The target is a histidine phosphatase family protein from Campylobacterota, or possibly one domain of it.

Target sequence: MRHAKSSWKDTSLSDLDRPLNGRGRRAAVAMAKRLRIAGYIPDLVIVSSALRTQQTAQALQKVYHGQLRLITEPILYEATPADYETVIRRVDEAVDHLMMIGHNPTMEWLASVLSGRDVTLPTAAYIRFKIANQWQHFSITPCVEMDYDFPKSR

The starting design is an 89-residue minibinder with four helices: MELKDLGLEPFSELTIYPAKYLSEKYGDGSYEKFRKEMLRLYKEGKFEEAKKFRDEFLNKLLNKYISNLDDERKKKLLEEMREFAEKID

The two are predicted to dock like this:
């Protein structure tokens, strides 16, 4: 999942500290509700250290009534696709459903390689894949795309 | 001058939106060519080559559109980029 829309209005903030804007907060809640209605319950959510990703994760947590296991992974803030591969390979094999909340361009490029199509990943979009391998054997190669949605999908 | 001196970081939304904005403003297609080549390199598993190509692209972008601007024009350009980033998505 890519984080929801952040504010660019406060130029005194570092990029790490840019918060969600009002539209972004509403979109994060709306997309969390779509995921819950679809019956998707992540066993683990790995979140970048940026405030906009943390606030997106908190919107999910509110919709899931505090049931989500959230872990902050600072590497995701400036991650390459190779960094995502490394993080995913360390996931406990007991995890069946992993969610990651991060940033473009890397999220969009990763999604495009995994789907085998040119994916556009707007803010608060999610794309879900079925991974055939154990987490420790995960590689950035095409796999089955299960679902894709974003705030303005209409 | 480095991208971070403008509040631009490699491989972040802050650096990609400026590249997209400048490509659209000047109609040169450079962002789309960059995006396609990055995707090709990632599909081939060439992560080190992709990093090198990205860094070369960002340096060329800085030199072509930013390095020769005075401080006032740099400030105005950053404001335009932030307004663009606020509107997209």
């Amino acid at each position: 999942m890519r984080h929801a829309k952040s504010s660019w209005k406060d130029t005194s903030l570092s990029d790490l500290d840019r918060p969600l804007n009002g539209r972004g907060r509403r979109a994060a809640v709306a997309m969390a509700k779509r995921l819950r209605i679809a019956g998707y319950i992540p066993d683990l959510v790995i979140v970048s250290s940026a405030l906009r990703t943390q606030q997106t994760a908190q919107a999910l947590q509110k919709v899931y009534h505090g049931q989500l296991r959230l872990i902050t992974e600072p590497i995701l803030y400036e991650a390459t696709p190779a960094d995502y591969e490394t993080v995913i390979r360390r996931v406990d094999e007991a995890v069946d459903h992993l969610m990651m909340i991060g940033h473009n361009p890397t999220m969009e490029w990763l999604a495009s390689v995994l789907s085998g199509r040119d994916v556009t990943l707007p803010t608060a979009a999610y794309i879900r894949f079925k991974i055939a391998n154990q987490w420790q054997h995960f590689s950035i190669t095409p796999c089955v795309e299960m679902d894709y949605d974003f705030p303005k999908s209409r | 001058m480095e991208l971070k001196d403008l509040g631009l970081e490699p491989f972040s939304e802050l650096t990609i939106y400026p590249a997209k904005y400048l490509s659209e403003k000047y109609g040169d297609g450079s962002y789309e060519k960059f995006r396609k080549e990055m995707l090709r390199l990632y599909k081939e598993g060439k992560f080190e080559e992709a990093k090198k190509f990205r860094d070369e692209f960002l340096n060329k972008l800085l030199n072509k559109y930013i390095s020769n601007l005075d401080d006032e024009r740099k400030k105005k350009l950053l404001e335009e980029m932030r307004e663009f980033a606020e509107k997209i998505d």

The site on the target combines loops bearing Arg2, Lys5, Trp8 and Glu78 with a helical surface around Pro105, Trp109 and Val113. All structures and binding outcomes here are computed predictions, not measurements. Each trial mutates the best design so far and is compared with it.

In trial 1, Ile16Thr with Ala85Ser is predicted to underperform the starting design. In binder helix 1, the smaller threonine only grazes target Pro105, where isoleucine rested. Serine in helix 4 keeps alanine's contacts with target Lys5 and Trp8, so lost nonpolar contact at position 16 is a plausible cause.

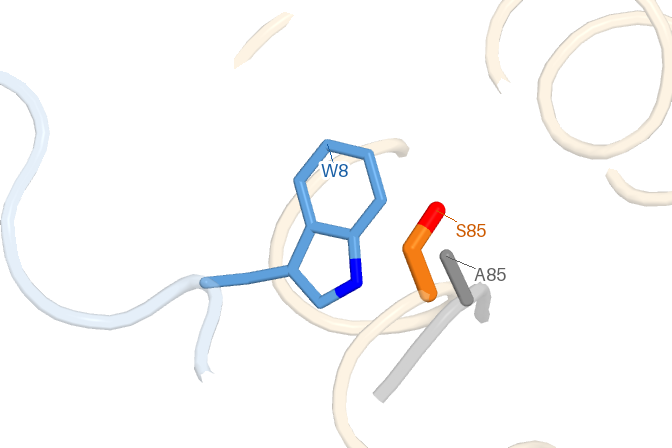
Ala85Ser beside target Trp8, with the old side chain gray, the new one orange and the target blue. Throughout, dashed lines are the polar contacts of just the one model drawn; the text goes by what most predictions agree on, which may be fewer bonds.

Trial 2, Phe34Val with Asp89Asn, is a large predicted loss for binding. Binder Phe34 in helix 2 lay against target Trp109, and the terminal Asp89 formed a salt bridge with target Arg2. The variant cannot be placed confidently, so blaming the missing ring or charge is inference.

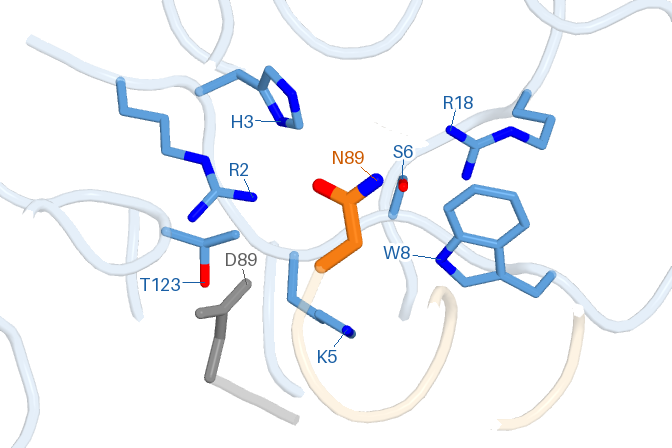
Asp89Asn laid onto the earlier pose, near target Arg2, Lys5 and Thr123.

I'd call trial 3, Ala85Leu with Asp89Tyr, a predicted loser for binding. Leucine still touches target Trp8 but loses the backbone hydrogen bond to Lys5. Tyrosine leaves target Arg2 for Ser6 and Trp8, apparently a poor exchange for a salt bridge.

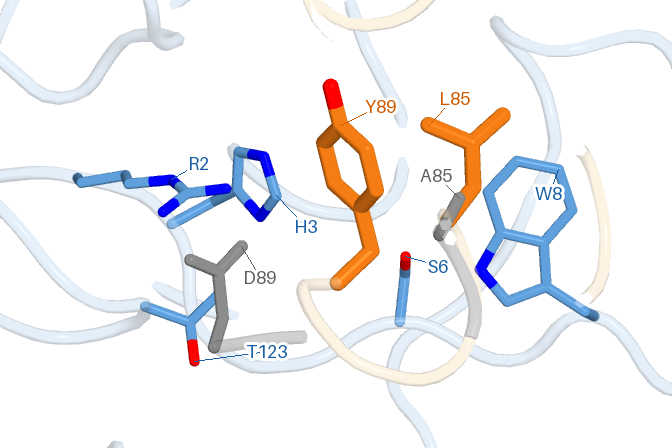
Asp89Tyr and Ala85Leu near target Arg2, Ser6 and Trp8, with the old binder laid onto the new pose.

In trial 4, Leu39Ile with Arg82Tyr renders the binder more potent in the prediction, and both are carried forward. Isoleucine in helix 2 keeps contact with target Ser112 and also reaches Trp109. Tyrosine in helix 4 meets target Trp8 and Thr11 as arginine did, perhaps with a better-fitting face. Either could be responsible.

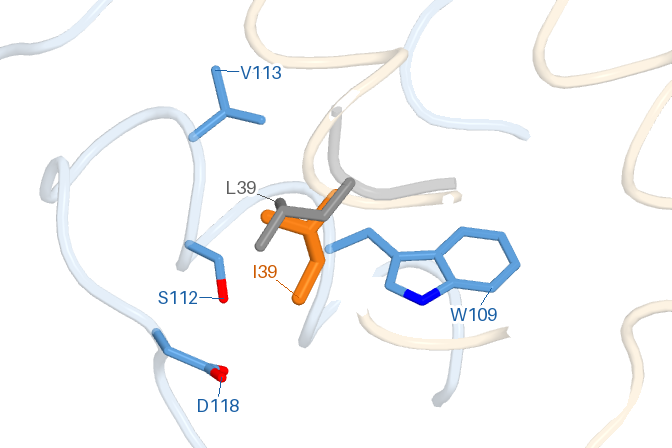
Leu39Ile near target Trp109, Ser112 and Val113.

Per the model, trial 5's Lys43Ala with Lys51Glu probably enhances recognition, and both are kept. Alanine in helix 2 touches target Val113 without lysine's long, charged chain. In helix 3, where lysine had no steady partner, glutamate hydrogen-bonds to target Thr80.

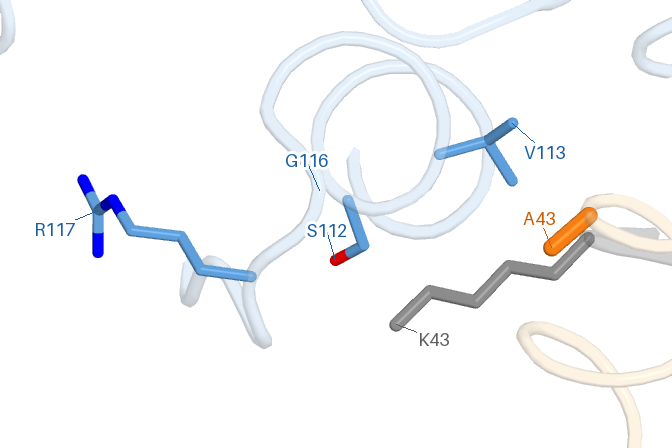
Lys43Ala near target Ser112, Val113 and Arg117.

In trial 6, Glu51Gln with Ile88Phe is detrimental to predicted binding. Glutamine gives up the bond to target Thr80, and phenylalanine in the binder's tail loses the backbone hydrogen bond to target Lys5. Neither finds a lasting replacement, which may explain the decline.

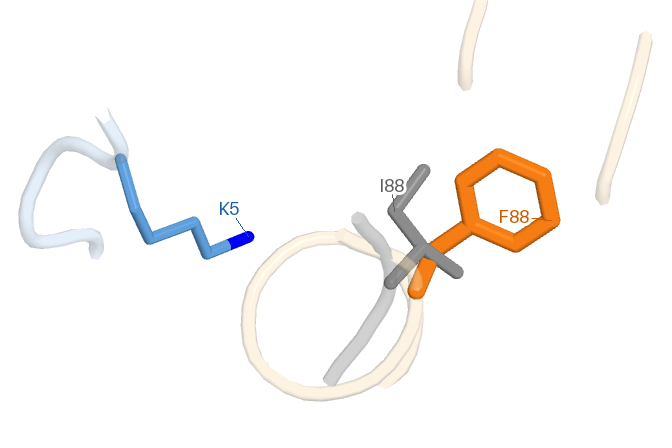
Ile88Phe beside target Lys5.

Trial 7, Glu9His with Ala85Ile, is expected to underperform the best design so far. Histidine, in the loop before helix 1, removes a like-charge pairing with target Glu78, and isoleucine retains alanine's contacts. The cost may lie elsewhere: binder Glu51 loses target Thr80, and binder Tyr82 loses target Thr11.

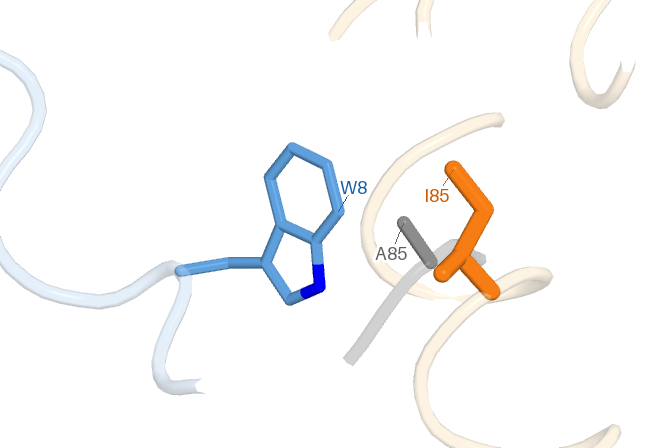
Ala85Ile beside target Trp8.

Trial 8, Tyr42Phe with Asp89Met, is a large loss for modelled binding. Phenylalanine in helix 2 preserves contact with target Pro81 and Trp109. Methionine, however, trades the salt bridge with target Arg2 for Ser6 and Trp8, while binder Tyr17 loses target Arg2 and Trp8. That makes the tail the likelier culprit.

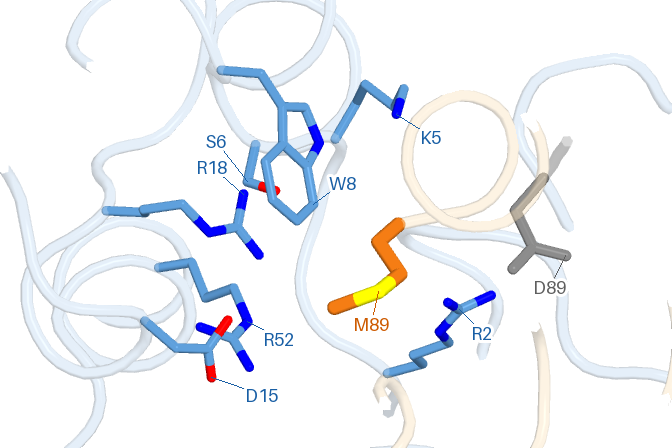
Asp89Met near target Arg2, Ser6 and Trp8, with the old binder laid onto the new pose.

I'd call trial 9, Phe47Leu with Glu86Arg, a heavy loser for predicted binding. Leucine in helix 3 reaches target Ala82 but no longer Ile140. Arginine in helix 4 loses glutamate's hydrogen bond to the target Trp8 backbone. Although it touches Trp8 and makes a backbone bond to Lys5, its charge may suit this lysine-bearing target loop poorly.

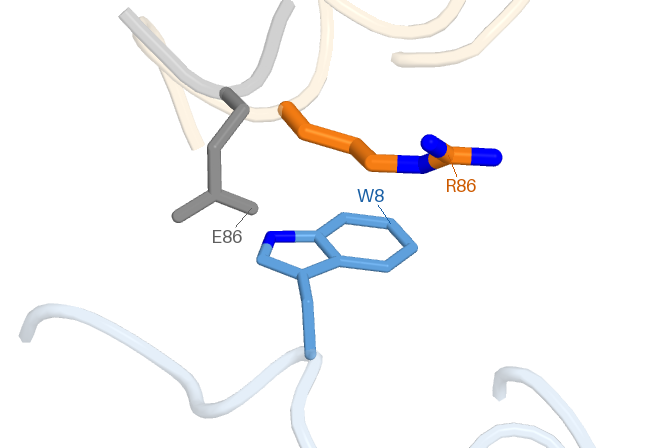
Glu86Arg beside target Trp8, with the old binder laid onto the new pose.

In trial 10, Leu14Val with Glu51Tyr leaves predicted potency about the same, and neither is kept. Valine in helix 1 holds target Trp8 but loses Asp15, while tyrosine touches target Thr80 without a hydrogen bond. These losses may be minor, or offset by a new bond from binder Glu86 to target Asn21.

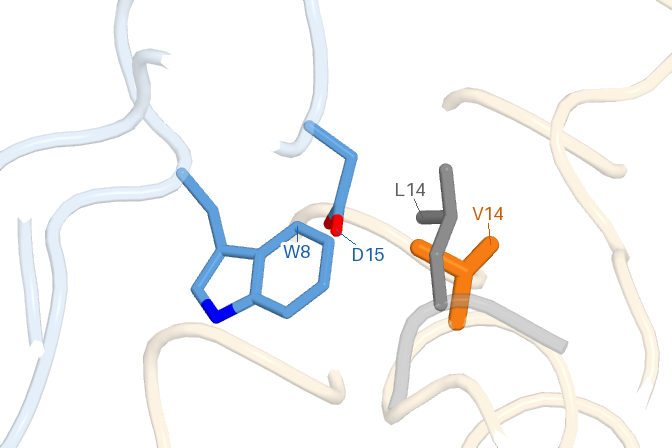
Leu14Val near target Trp8 and Asp15.

Per the model, trial 11's Glu13His with Arg35Lys probably impairs recognition. In helix 1, salt bridges to target Arg2 and Arg52 give way to histidine's hydrogen bonds with target Asp15 and Arg52, presumably a weaker match for a basic patch. Lysine in helix 2 keeps the bridges to target Glu108 and Asp118 but loses arginine's bond to the Val119 backbone.

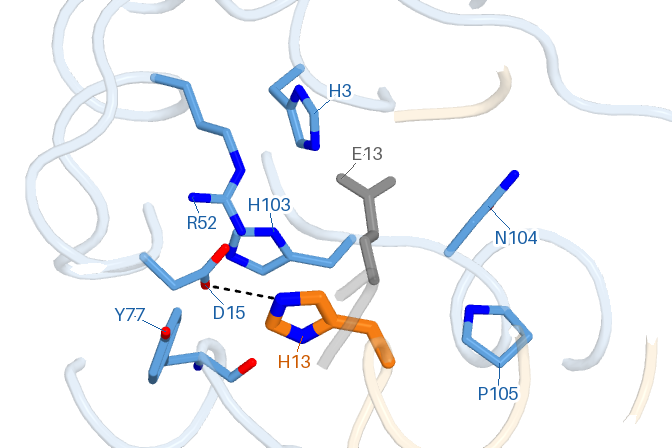
Glu13His among target His3, Asp15, Arg52 and Tyr77.

In trial 12, Tyr17Gln with Asp89Leu is strongly detrimental to computed binding. Tyrosine in helix 1 hydrogen-bonded to target Arg2 and leaned on Trp8, and glutamine does neither. Leucine shifts to target Ser6 and Trp8, so both positions abandon Arg2, a likely reason for the drop.

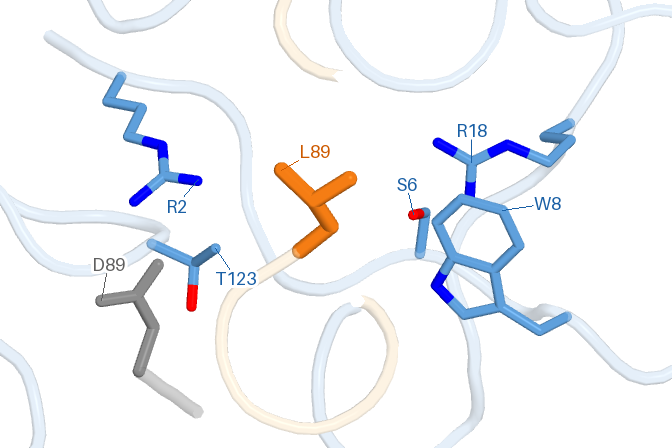
Asp89Leu near target Arg2, Ser6 and Trp8, with the old binder laid onto the new pose.

Trial 13, Tyr82Arg with Ala85Val, is predicted to fall short of the best design so far. The restored arginine fails to hold target Trp8 and Thr11, although it did in the starting design. Valine loses the backbone bond to target Lys5, and its extra bulk may disturb how helix 4 sits.

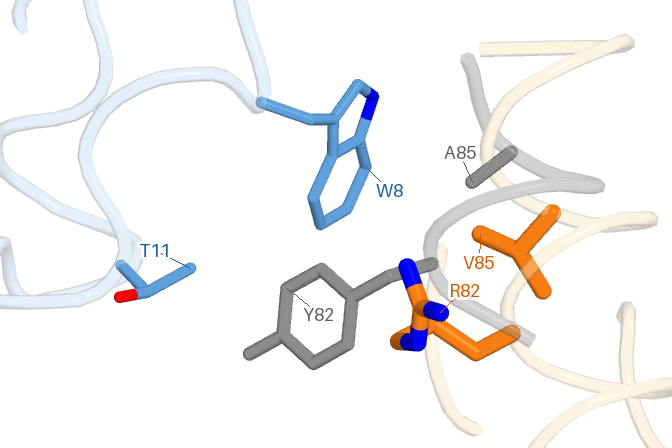
Ala85Val and Tyr82Arg near target Trp8 and Thr11.

Trial 14, Met38Asn with Tyr82His, is a predicted loss for binding. Asparagine in helix 2 still meets target Trp109, but a polar amide probably suits that ring less than methionine does. Histidine keeps target Trp8 and loses Thr11.

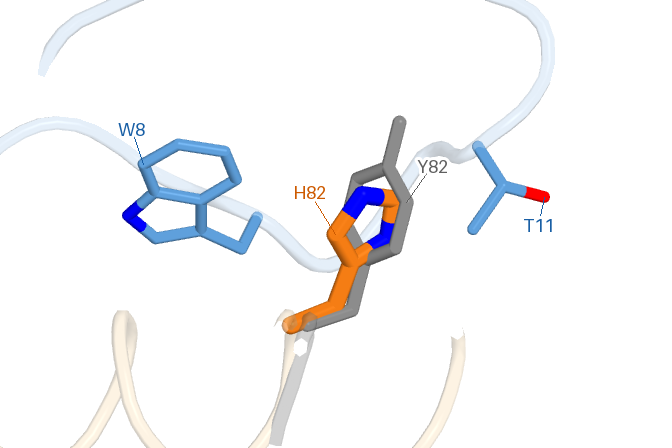
Tyr82His near target Trp8 and Thr11.

I'd call trial 15, Leu14Arg with Tyr42Lys, a heavy loser for predicted binding. Leucine lay against target Trp8 and Asp15, and tyrosine against target Pro81 and Trp109. Charges may be unwelcome on these largely nonpolar surfaces, but the model finds no reliable placement to check this against.

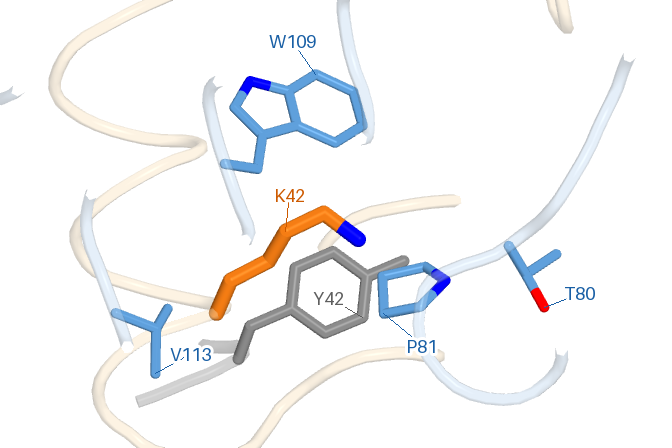
Tyr42Lys near target Pro81, Trp109 and Val113.

In trial 16, Phe11Leu with Asn63Glu renders the binder far more potent in the prediction, and both are kept. By this stage, Phe11 in the binder's opening loop only brushed target Tyr77 and Glu78. Leucine nestles among target Glu78, Thr80, Pro105 and Trp109, and binder Ser12 gains a hydrogen bond to Glu78, though binder Glu51 lets go of Thr80. Position 63 in helix 3 has no steady contact before or after, so leucine's fit is the likelier cause, although it is not tested alone.

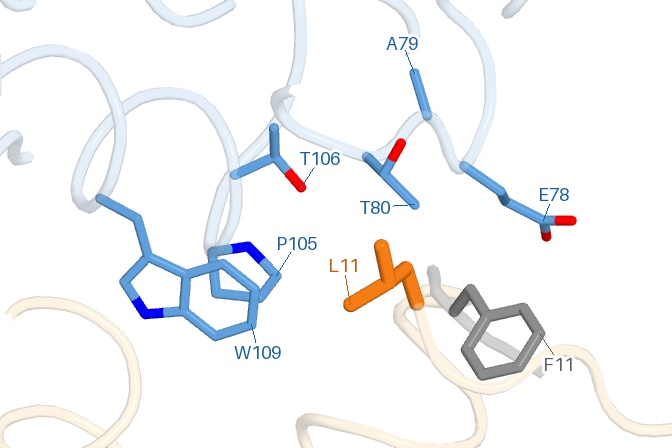
Phe11Leu among target Glu78, Thr80, Pro105 and Trp109.

Per the model, trial 17's Ser12Lys with Ile88Thr probably impairs recognition severely. Lysine loses serine's hydrogen bond to target Glu78 and forms no salt bridge despite its opposite charge. Binder Leu11 also loses that glutamate. Threonine preserves the tail's backbone bond to target Lys5, which points to the opening loop as the problem.

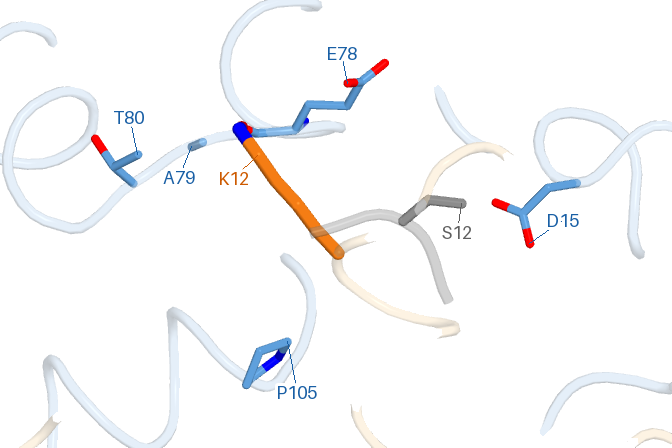
Ser12Lys near target Asp15, Glu78 and Thr80.

The best design overall comes from trial 16 and is predicted to bind far better than the start. It carries Phe11Leu, Leu39Ile, Lys43Ala, Lys51Glu, Asn63Glu and Arg82Tyr.

Final sequence: MELKDLGLEPLSELTIYPAKYLSEKYGDGSYEKFRKEMIRLYAEGKFEEAEKFRDEFLNKLLEKYISNLDDERKKKLLEEMYEFAEKID

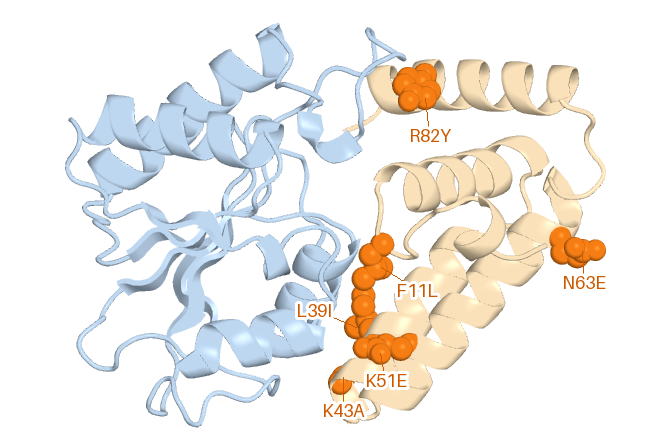
The final complex, with the target pale blue, the binder pale orange and the changed side chains as orange spheres.

The predictions favor a binder that covers both target tryptophans with nonpolar or aromatic side chains. Binder Leu11, Phe34, Met38, Ile39 and Tyr42 gather around target Trp109, with binder Ala43 and Phe47 extending the patch. Binder Leu14, Tyr17, Tyr82 and Ala85 surround target Trp8. For polar contacts, they favor acids at binder positions 13 and 89 facing target arginines, Glu86 bonding to the target Trp8 backbone, Arg35 facing target Glu108 and Asp118, and a small hydrogen-bonding residue at 12 beside target Glu78.

They disfavor removing the binder's charge at 89, enlarging Ala85, shrinking the aromatics at 17, 34 and 47, and placing positive charges at 12, 14, 42 or 86. Because the mutations all come in pairs, each preference is an inference, best supported at 85 and 89, where several different replacements all accompany weaker predicted binding.